# Mutating a minibinder against a Eubacteriales glycosyltransferase

Target, a Eubacteriales glycosyltransferase or one domain of it: MKKLRKICAFLPTKLVVYIDNFRAYGKVLNLNDPKYYGEKIQWIKLYGQVEKFTLLVDKYQVRSYVEEKIGSVYLPELYRIYESVYEINYDELPEKFVLKLNNGSGGNIICTDKSLLDKETTNEKLRRLMKEKYYKYTKELQYKNIKTMILCEEYLEDNRGGLIEYSLHCFNGKVEFVEVHTDRFNVYKENYYYPDWSEAKFRGKSKNRAKCIDKPKNLEKLIELSEILASDFTYVRVDFNAVDNKLYFGELTFTPSSGTEGFYPIEYDLEIAEMIDLSKY

Starting binder, 70 residues: DEILSVEVQSIDGVPTPDPRFHHYLLIFDMRFRNTDTGRVYDVTYYVNFLKNLDSDDLDDDYLDVKAVRH

The two are predicted to dock like this:
Amino acid sequence: MKKLRKICAFLPTKLVVYIDNFRAYGKVLNLNDPKYYGEKIQWIKLYGQVEKFTLLVDKYQVRSYVEEKIGSVYLPELYRIYESVYEINYDELPEKFVLKLNNGSGGNIICTDKSLLDKETTNEKLRRLMKEKYYKYTKELQYKNIKTMILCEEYLEDNRGGLIEYSLHCFNGKVEFVEVHTDRFNVYKENYYYPDWSEAKFRGKSKNRAKCIDKPKNLEKLIELSEILASDFTYVRVDFNAVDNKLYFGELTFTPSSGTEGFYPIEYDLEIAEMIDLSKY
Amino acid sequence: DEILSVEVQSIDGVPTPDPRFHHYLLIFDMRFRNTDTGRVYDVTYYVNFLKNLDSDDLDDDYLDVKAVRH
Repeated sequence: MKKLRKICAFLPTKLVVYIDNFRAYGKVLNLNDPKYYGEKIQWIKLYGQVEKFTLLVDKYQVRSYVEEKIGSVYLPELYRIYESVYEINYDELPEKFVLKLNNGSGGNIICTDKSLLDKETTNEKLRRLMKEKYYKYTKELQYKNIKTMILCEEYLEDNRGGLIEYSLHCFNGKVEFVEVHTDRFNVYKENYYYPDWSEAKFRGKSKNRAKCIDKPKNLEKLIELSEILASDFTYVRVDFNAVDNKLYFGELTFTPSSGTEGFYPIEYDLEIAEMIDLSKY
Repeated sequence: DEILSVEVQSIDGVPTPDPRFHHYLLIFDMRFRNTDTGRVYDVTYYVNFLKNLDSDDLDDDYLDVKAVRH
């Protein structure tokens, strides 16, 4: 048997979504009447016309949308863009920066001291990431026509591990809950909160939680900005990073985890799924 | 090619000697149209799925697919 990722790249899209749903729920996908959150994400990948979101899921192109809707103050500074690794001149970059792909998930390269940067290892990692075409096996076709680029952005983290990641789940333009990630350098922690900052009664796949996450001082602003960015969409996850109470836009995600992850206990998965109105796609 | 229909059957496989993995069989009867010629044809996919019970990572699961074209 081979790794699932390698096989799925060569399978028909519909077959992959059935496999992905079975992985998430142990059940056969019901495309005629999807009930679970993951089932609805698989339906959106097939029938949601997701290629209309291509400019919004491109981490470079989305910057124009963000600037138009909420202003450029919430965008990390963009130092350079590159179409190939050969274009990168590390000497011209500041001492601290982040390299990332405009169509990637994870794999960011963080430099806090250029004298410690292994340029050859960094370039090799970037070349590998540029060749990966995740849409082929996830069947998230909104990523298919993105021209791959390397973005060099300002460094947002400090050595204290003070970065907090907020993923705001927006249904019909309203934030219904907030997914929070902390402690990214040690044991990555995942917590869920309602908009009033009461702790959610459900979890995602990760059981690794912080005991308490303080209500952000600018929670009302965070919700307001996210609802503005989400106002035209039936379902979108809006990601922000916070450092020293300053908010930075991260990304827009229309098919979270490619529909391979649900919420627990299952009663809450069903409740969340009901907020996704497939008739509006 | 255009996918016209999918019919799915799920059959639990046998336990494996490695307690970390559970084996499943998924059978897909799919109907296609060739977009160049318009011809309709059927393929049955036999998907042997080895689910890692200790992980939710896509990279920790294994898959084997046999296709039978009719």

The site lies near the target's N-terminus, where helices present hydrophobic Leu4, Leu15, Tyr18, Ile19 and Phe22 alongside basic Arg5, Lys14 and Arg23. The binder covers it with four strands and an acidic loop. All structures and binding changes here come from computation, with nothing measured at the bench.

Each mutant is built on the reference, the best binder so far, which at first is the starting sequence. Target residues are labelled as such, and all others belong to the binder.

## 1. Leu63Trp

Problem: What does Leu63Trp do in strand 4?

Solution: Predicted binding is essentially unchanged. Leucine touches target Leu4 and Ile7 and pairs its backbone with target Lys2. Tryptophan keeps target Leu4 and reaches target Ile19 and Arg23, but the backbone hydrogen bonds from positions 63 and 61 disappear, perhaps offsetting the new packing. Leu63 stays.

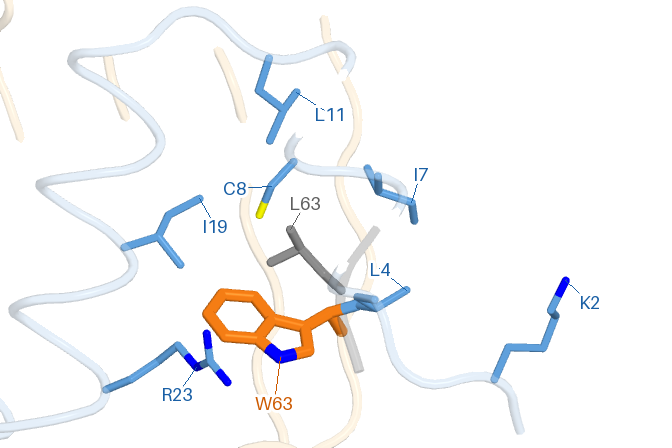
Leu63Trp, with the old side chain gray, the new one orange, and target residues including Leu4, Ile7, Ile19 and Arg23 blue. These views use one predicted model apiece and draw its polar contacts as dashes; the text follows the consensus of the predictions, so the two can differ.

## 2. Asn48Thr

Problem: How does Asn48Thr fare in strand 3?

Solution: It is predicted to be neutral. Both small polar side chains rest against target Met1. A new hydrogen bond from the Leu58 backbone to target Arg23 brings no evident advantage, and the reference stands.

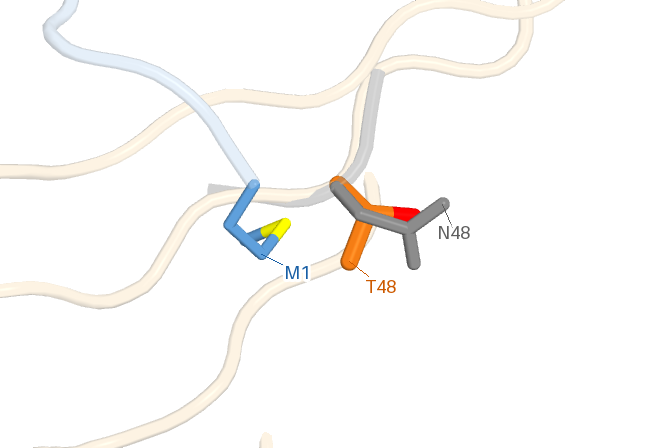
Asn48Thr beside target Met1.

## 3. Met30Gln + Phe49Trp

Problem: What follows from Met30Gln + Phe49Trp, in strands 2 and 3?

Solution: Predicted affinity falls, and the pair is dropped. In the reference, Met30 grazes target Pro12, Lys14 and Leu15, while Phe49 meets target Leu4, Phe22 and Arg23. The mutant cannot be placed reliably, so added polarity at 30 and added bulk at 49 are only possible causes.

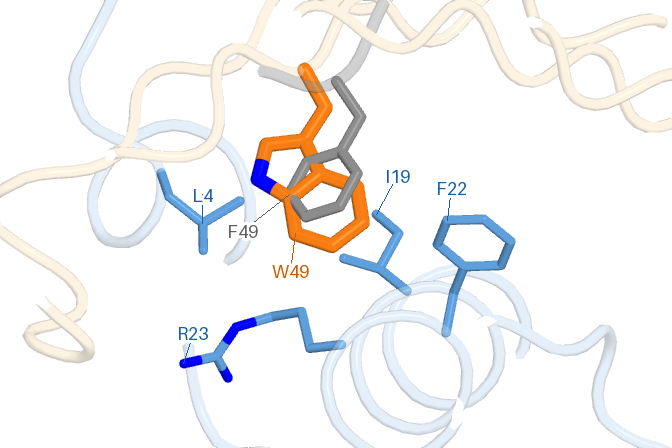
Phe49Trp with target Leu4, Ile19, Phe22 and Arg23.

## 4. Leu26Phe + Asp61Trp + Asp64Met

Problem: How does the binder respond to Leu26Phe + Asp61Trp + Asp64Met?

Solution: Predicted binding is greatly reduced, and no dependable complex emerges. Beforehand, Leu26 in strand 2 touches target Phe22, and Asp64 in strand 4 touches target Met1. Loop residue Asp61 makes a salt bridge to target Arg23 and a backbone hydrogen bond with target Leu4. Crowding or lost charge could be responsible. None is kept.

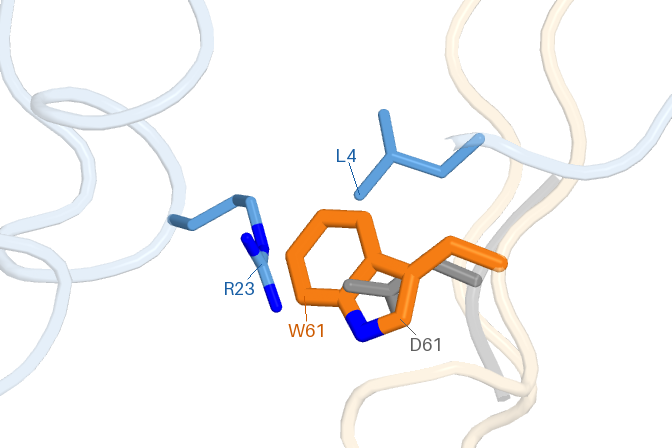
Asp61Trp with target Leu4 and Arg23.

## 5. Asp59Glu

Problem: What comes of lengthening a loop acid with Asp59Glu?

Solution: Predicted affinity holds about level. Glutamate preserves the backbone hydrogen bond to target Lys3 and the salt bridge with target Arg5, and adds packing against that arginine. Either acid seems able to supply the charge, and Asp59 remains.

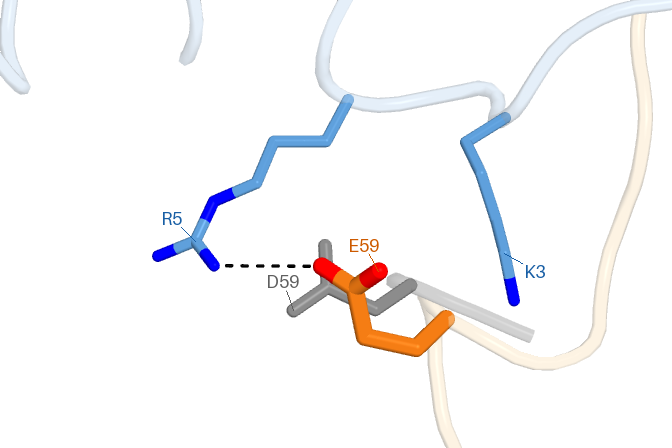
Asp59Glu with target Lys3 and Arg5.

## 6. Thr35Glu + Phe49Tyr + Tyr62Leu

Problem: What is the effect of Thr35Glu + Phe49Tyr + Tyr62Leu?

Solution: The set is predicted to be neutral and is not adopted. Loop position 35 has no lasting target contact in either form. Tyr49 keeps phenylalanine's partners, while Leu62 in strand 4 retains target Met1 and Lys3 but loses target Lys2.

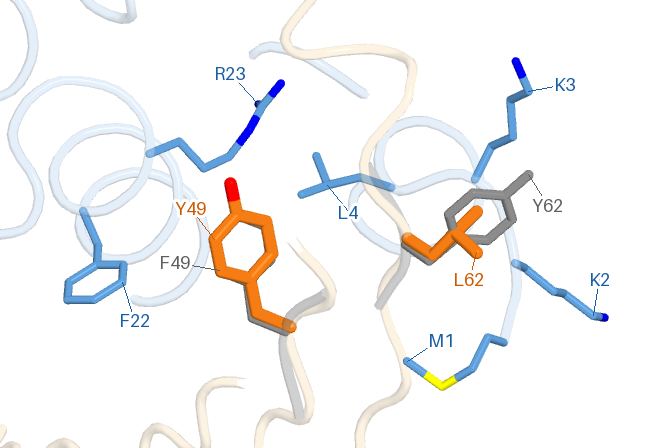
Phe49Tyr + Tyr62Leu with target Met1 through Leu4, Phe22 and Arg23.

## 7. Phe49Tyr

Problem: What does Phe49Tyr do alone?

Solution: Predicted binding is improved, making this the new reference. Both rings lie against target Leu4, Phe22 and Arg23, so the contacts do not explain the gain. The comparison suggests that the other mutations in mutant 6, singly or together, cancel its benefit.

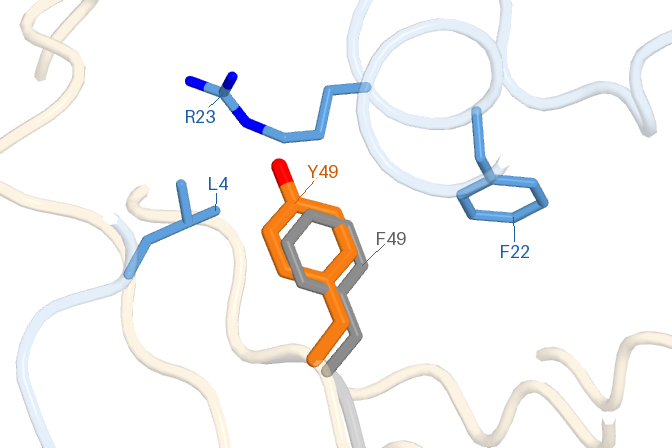
Phe49Tyr with target Leu4, Phe22 and Arg23.

## 8. Tyr49Ile + Leu50Glu

Problem: How does strand 3 respond to Tyr49Ile + Leu50Glu?

Solution: Predicted binding is about the same. Ile49 holds target Phe22 and Arg23 but releases target Leu4, and Glu50 gives up leucine's contact with target Met1. Elsewhere, Lys51 gains a hydrogen bond to the backbone of target Arg23 while Asp61 loses its bond to target Leu4. Such shifts may balance out. Tyr49 and Leu50 stay.

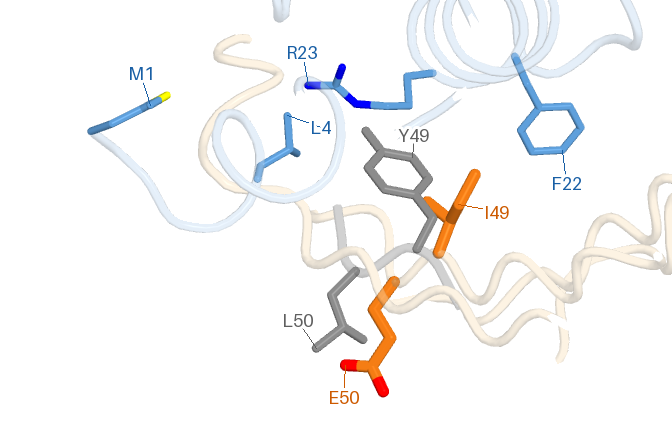
Tyr49Ile + Leu50Glu with target Met1, Leu4, Phe22 and Arg23.

## 9. Val6Ile + Gly13Val

Problem: What happens with Val6Ile + Gly13Val in strand 1?

Solution: Predicted affinity rises sharply, and both mutations enter the reference. Where Val6 meets only target Tyr18 in the outgoing reference, the larger Ile6 also reaches target Lys14 and Leu15. Ile11 gains target Phe22, and Tyr45 gains target Pro12. Position 13 has no persistent contact either way, though valine may stiffen the strand. Fuller packing and a steadier strand are both plausible, and their shares cannot be separated.

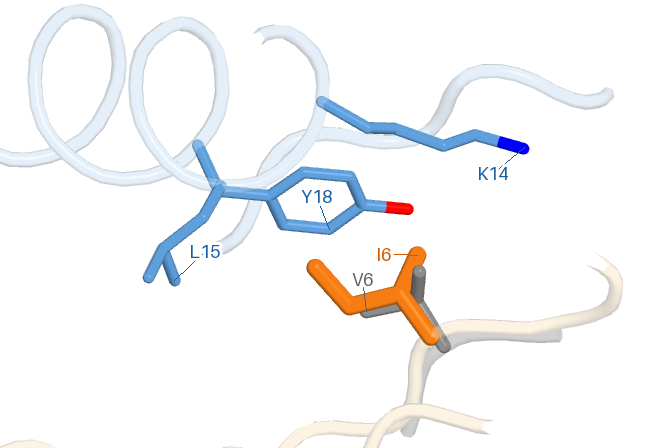
Val6Ile with target Lys14, Leu15 and Tyr18.

## 10. Leu26Ala + Asp57Glu + Tyr62Arg

Problem: Where does Leu26Ala + Asp57Glu + Tyr62Arg lead?

Solution: It is predicted to be strongly deleterious and is discarded. In the reference, Leu26 meets target Phe22, Tyr62 lies along target Met1 through Lys3, and loop residue Asp57 has no regular partner. The mutant's placement is uncertain, but alanine may leave a gap, and arginine may be repelled by the target's lysines.

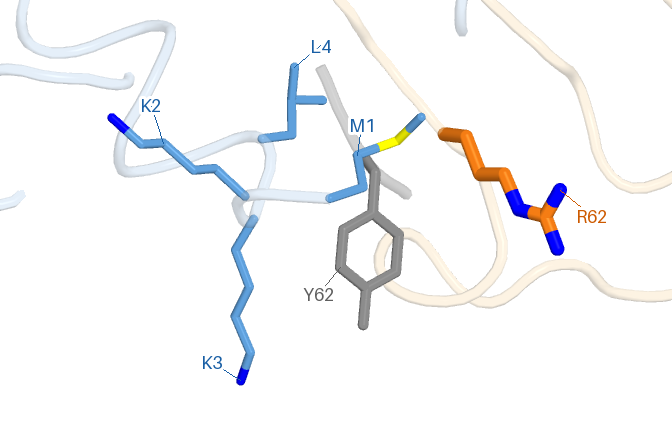
Tyr62Arg with target Met1, Lys2, Lys3 and Leu4.

## 11. Ser10Val + Tyr62Glu

Problem: How does Ser10Val + Tyr62Glu compare with the reference?

Solution: Predicted binding is reduced, so neither is kept. Unlike serine, Val10 in strand 1 engages target Phe22, but Ile11 loses that contact and Ile6 loses target Lys14 and Leu15. Glu62 leaves the target's first three residues and only brushes target Leu4. Disturbed strand 1 packing may contribute, although neither mutation is tested alone.

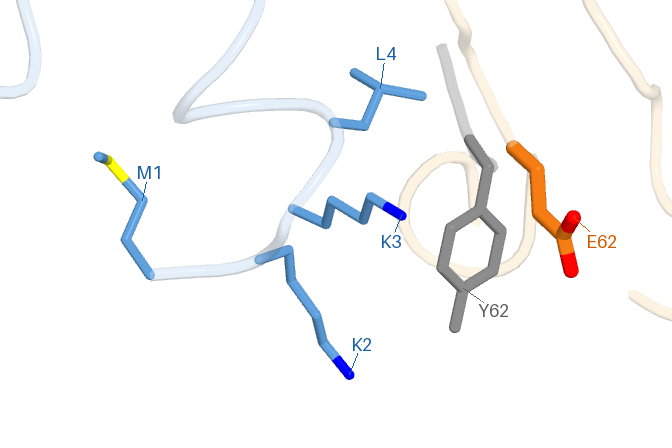
Tyr62Glu with target Met1 through Leu4.

## 12. Leu26Phe + Asp59His + Tyr62Arg

Problem: What results from Leu26Phe + Asp59His + Tyr62Arg?

Solution: Predicted affinity falls steeply, and the reference stands. The mutations replace a leucine against target Phe22, an acid paired with target Arg5 and a tyrosine along the target's N-terminus. No trustworthy arrangement shows the new contacts. As in mutants 4 and 10, replacing Leu26 accompanies a large loss, though always with other mutations.

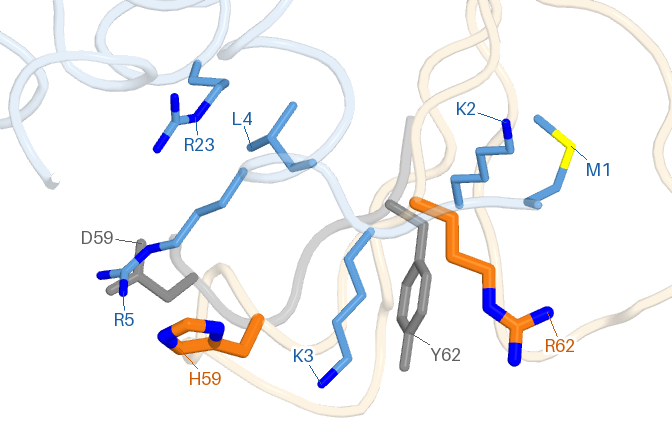
Asp59His + Tyr62Arg with target Met1 through Arg5 and Arg23.

## 13. Ile3Val + Thr35Ala + Tyr62Glu

Problem: How does Ile3Val + Thr35Ala + Tyr62Glu fare?

Solution: The combination is predicted to be beneficial and becomes the reference. Val3 in strand 1 keeps isoleucine's contact with target Lys14, and position 35 still has no stable partner. Glu62 trades target Met1 through Lys3 for a glancing touch on target Leu4. Asn48 and Leu50 also release target Met1, and Tyr49 releases target Leu4. These contacts do not explain the gain. An acid might suit this basic region, but mutant 11 shows that Glu62 does not guarantee improvement.

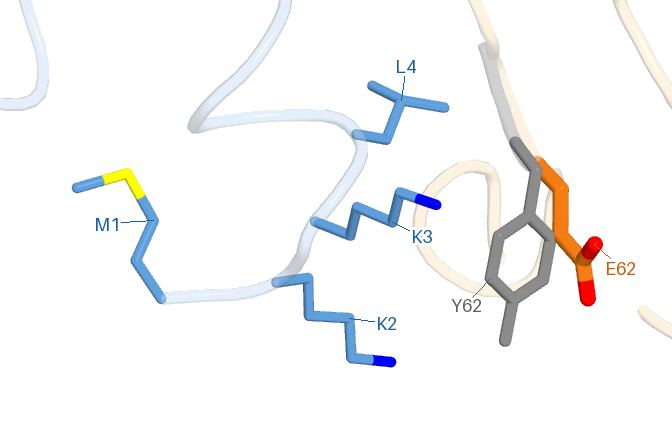
Tyr62Glu alongside target Met1, Lys2, Lys3 and Leu4.

## 14. Leu58Gln

Problem: What does the polar substitution Leu58Gln do in the loop?

Solution: Predicted binding is effectively unchanged. Both residues touch target Thr260 and hydrogen-bond through their backbone to target Arg23. Glutamine adds a bond to the backbone of target Thr260, which may merely replace one to water. Leu58 stays.

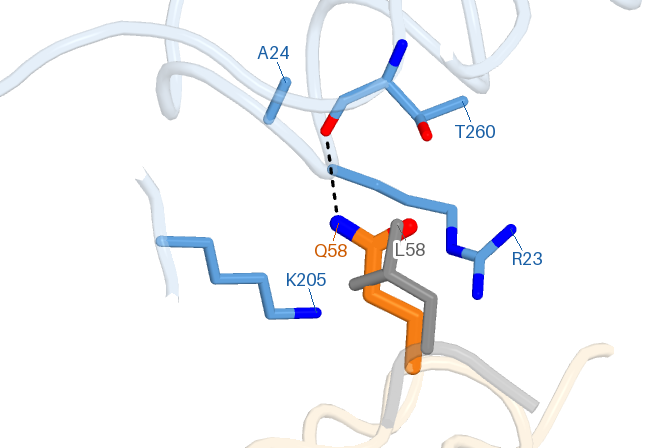
Leu58Gln with target Arg23, Ala24, Lys205 and Thr260.

## 15. Tyr49Phe + Asp59Tyr

Problem: What is the effect of Tyr49Phe + Asp59Tyr?

Solution: Predicted binding is sharply reduced, and both are rejected. Phe49 retains target Phe22 but loses target Arg23. Tyr59 finds no steady partner, forfeiting aspartate's salt bridge with target Arg5 and contact with target Lys2. Both may contribute, since one reverses mutant 7 and the other removes a complementary charge.

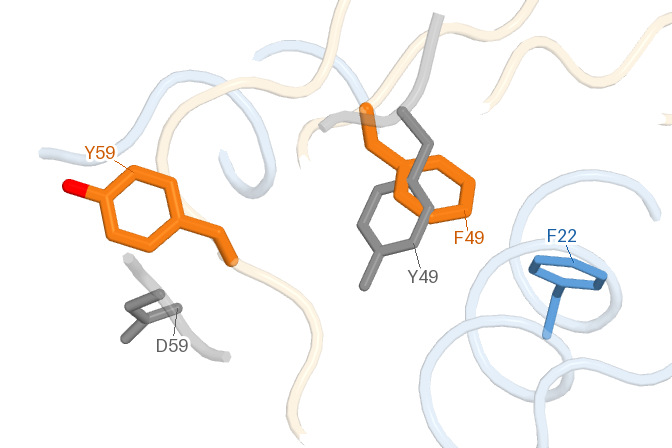
Tyr49Phe + Asp59Tyr with target Phe22, the old binder overlaid on the new pose.

## 16. Asp61Trp + Glu62Thr

Problem: What happens when Asp61Trp + Glu62Thr replaces two adjacent acids?

Solution: Predicted affinity falls, and the reference is retained. Trp61 exchanges the salt bridge with target Arg23 for packing against target Leu4 and Arg23, and Thr62 meets target Leu4 more fully than glutamate does. Val3 loses target Lys14, while Asp56 and Leu58 lose backbone hydrogen bonds to target Lys205 and Arg23, respectively. The added packing apparently fails to repay these losses.

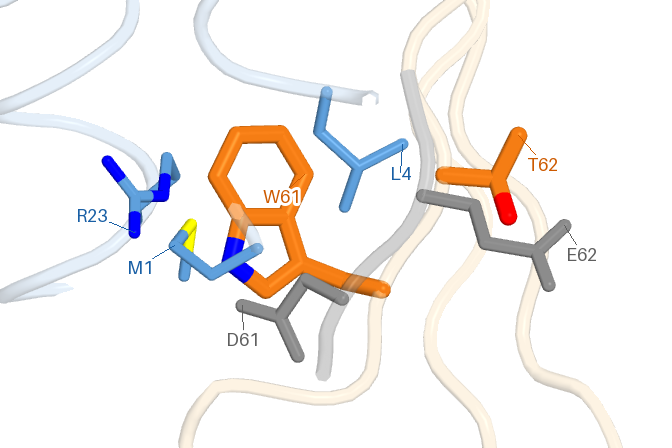
Asp61Trp + Glu62Thr with target Met1, Leu4 and Arg23.

## The best design and what the target wants

Mutant 13 is the best overall, with predicted binding greatly improved over the start. It carries Ile3Val + Val6Ile + Gly13Val + Thr35Ala + Phe49Tyr + Tyr62Glu.

Final sequence: DEVLSIEVQSIDVVPTPDPRFHHYLLIFDMRFRNADTGRVYDVTYYVNYLKNLDSDDLDDDELDVKAVRH

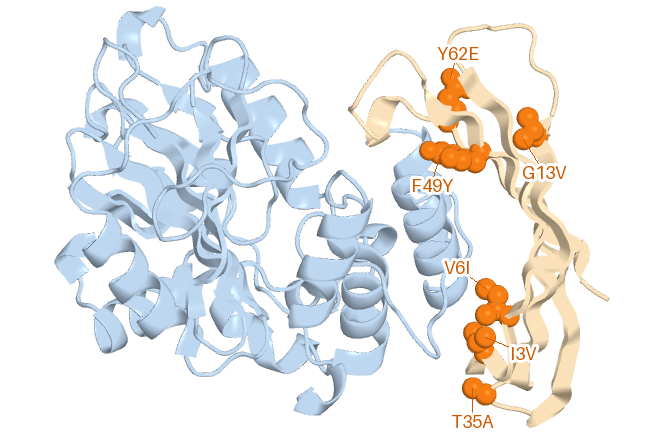
The whole final complex, with the target pale blue, the binder pale orange and side chains that differ from the start as orange spheres.

The predictions favor a broad hydrophobic sheet against the target's helices. Ile6 and Phe28 cover target Leu15 and Tyr18, while Ile11, Tyr24, Leu26 and Tyr49 surround target Phe22. Met30, Phe32 and Tyr45 meet target Pro12, Val47 meets target Ile19, and Leu63 and Val65 cover target Leu4, Ile7 and Leu11. Isoleucine at 6 is favored together with valine at 13. Tyrosine is preferred to phenylalanine at 49, although isoleucine is tolerated there alongside Glu50.

Beside this patch, the predictions favor an acidic loop, with Asp59, Asp60 and Asp61 pairing with target Arg5, Lys2 and Arg23, respectively. Glutamate also serves at 59.

They disfavor mutants that remove the acid at 59 or 61, shrink or enlarge Leu26, put arginine at 62, or combine Gln30 with Trp49. Each of these warnings rests on combined mutations, but together they argue for preserving the fit around target Phe22 and the negative charge facing the target's arginines.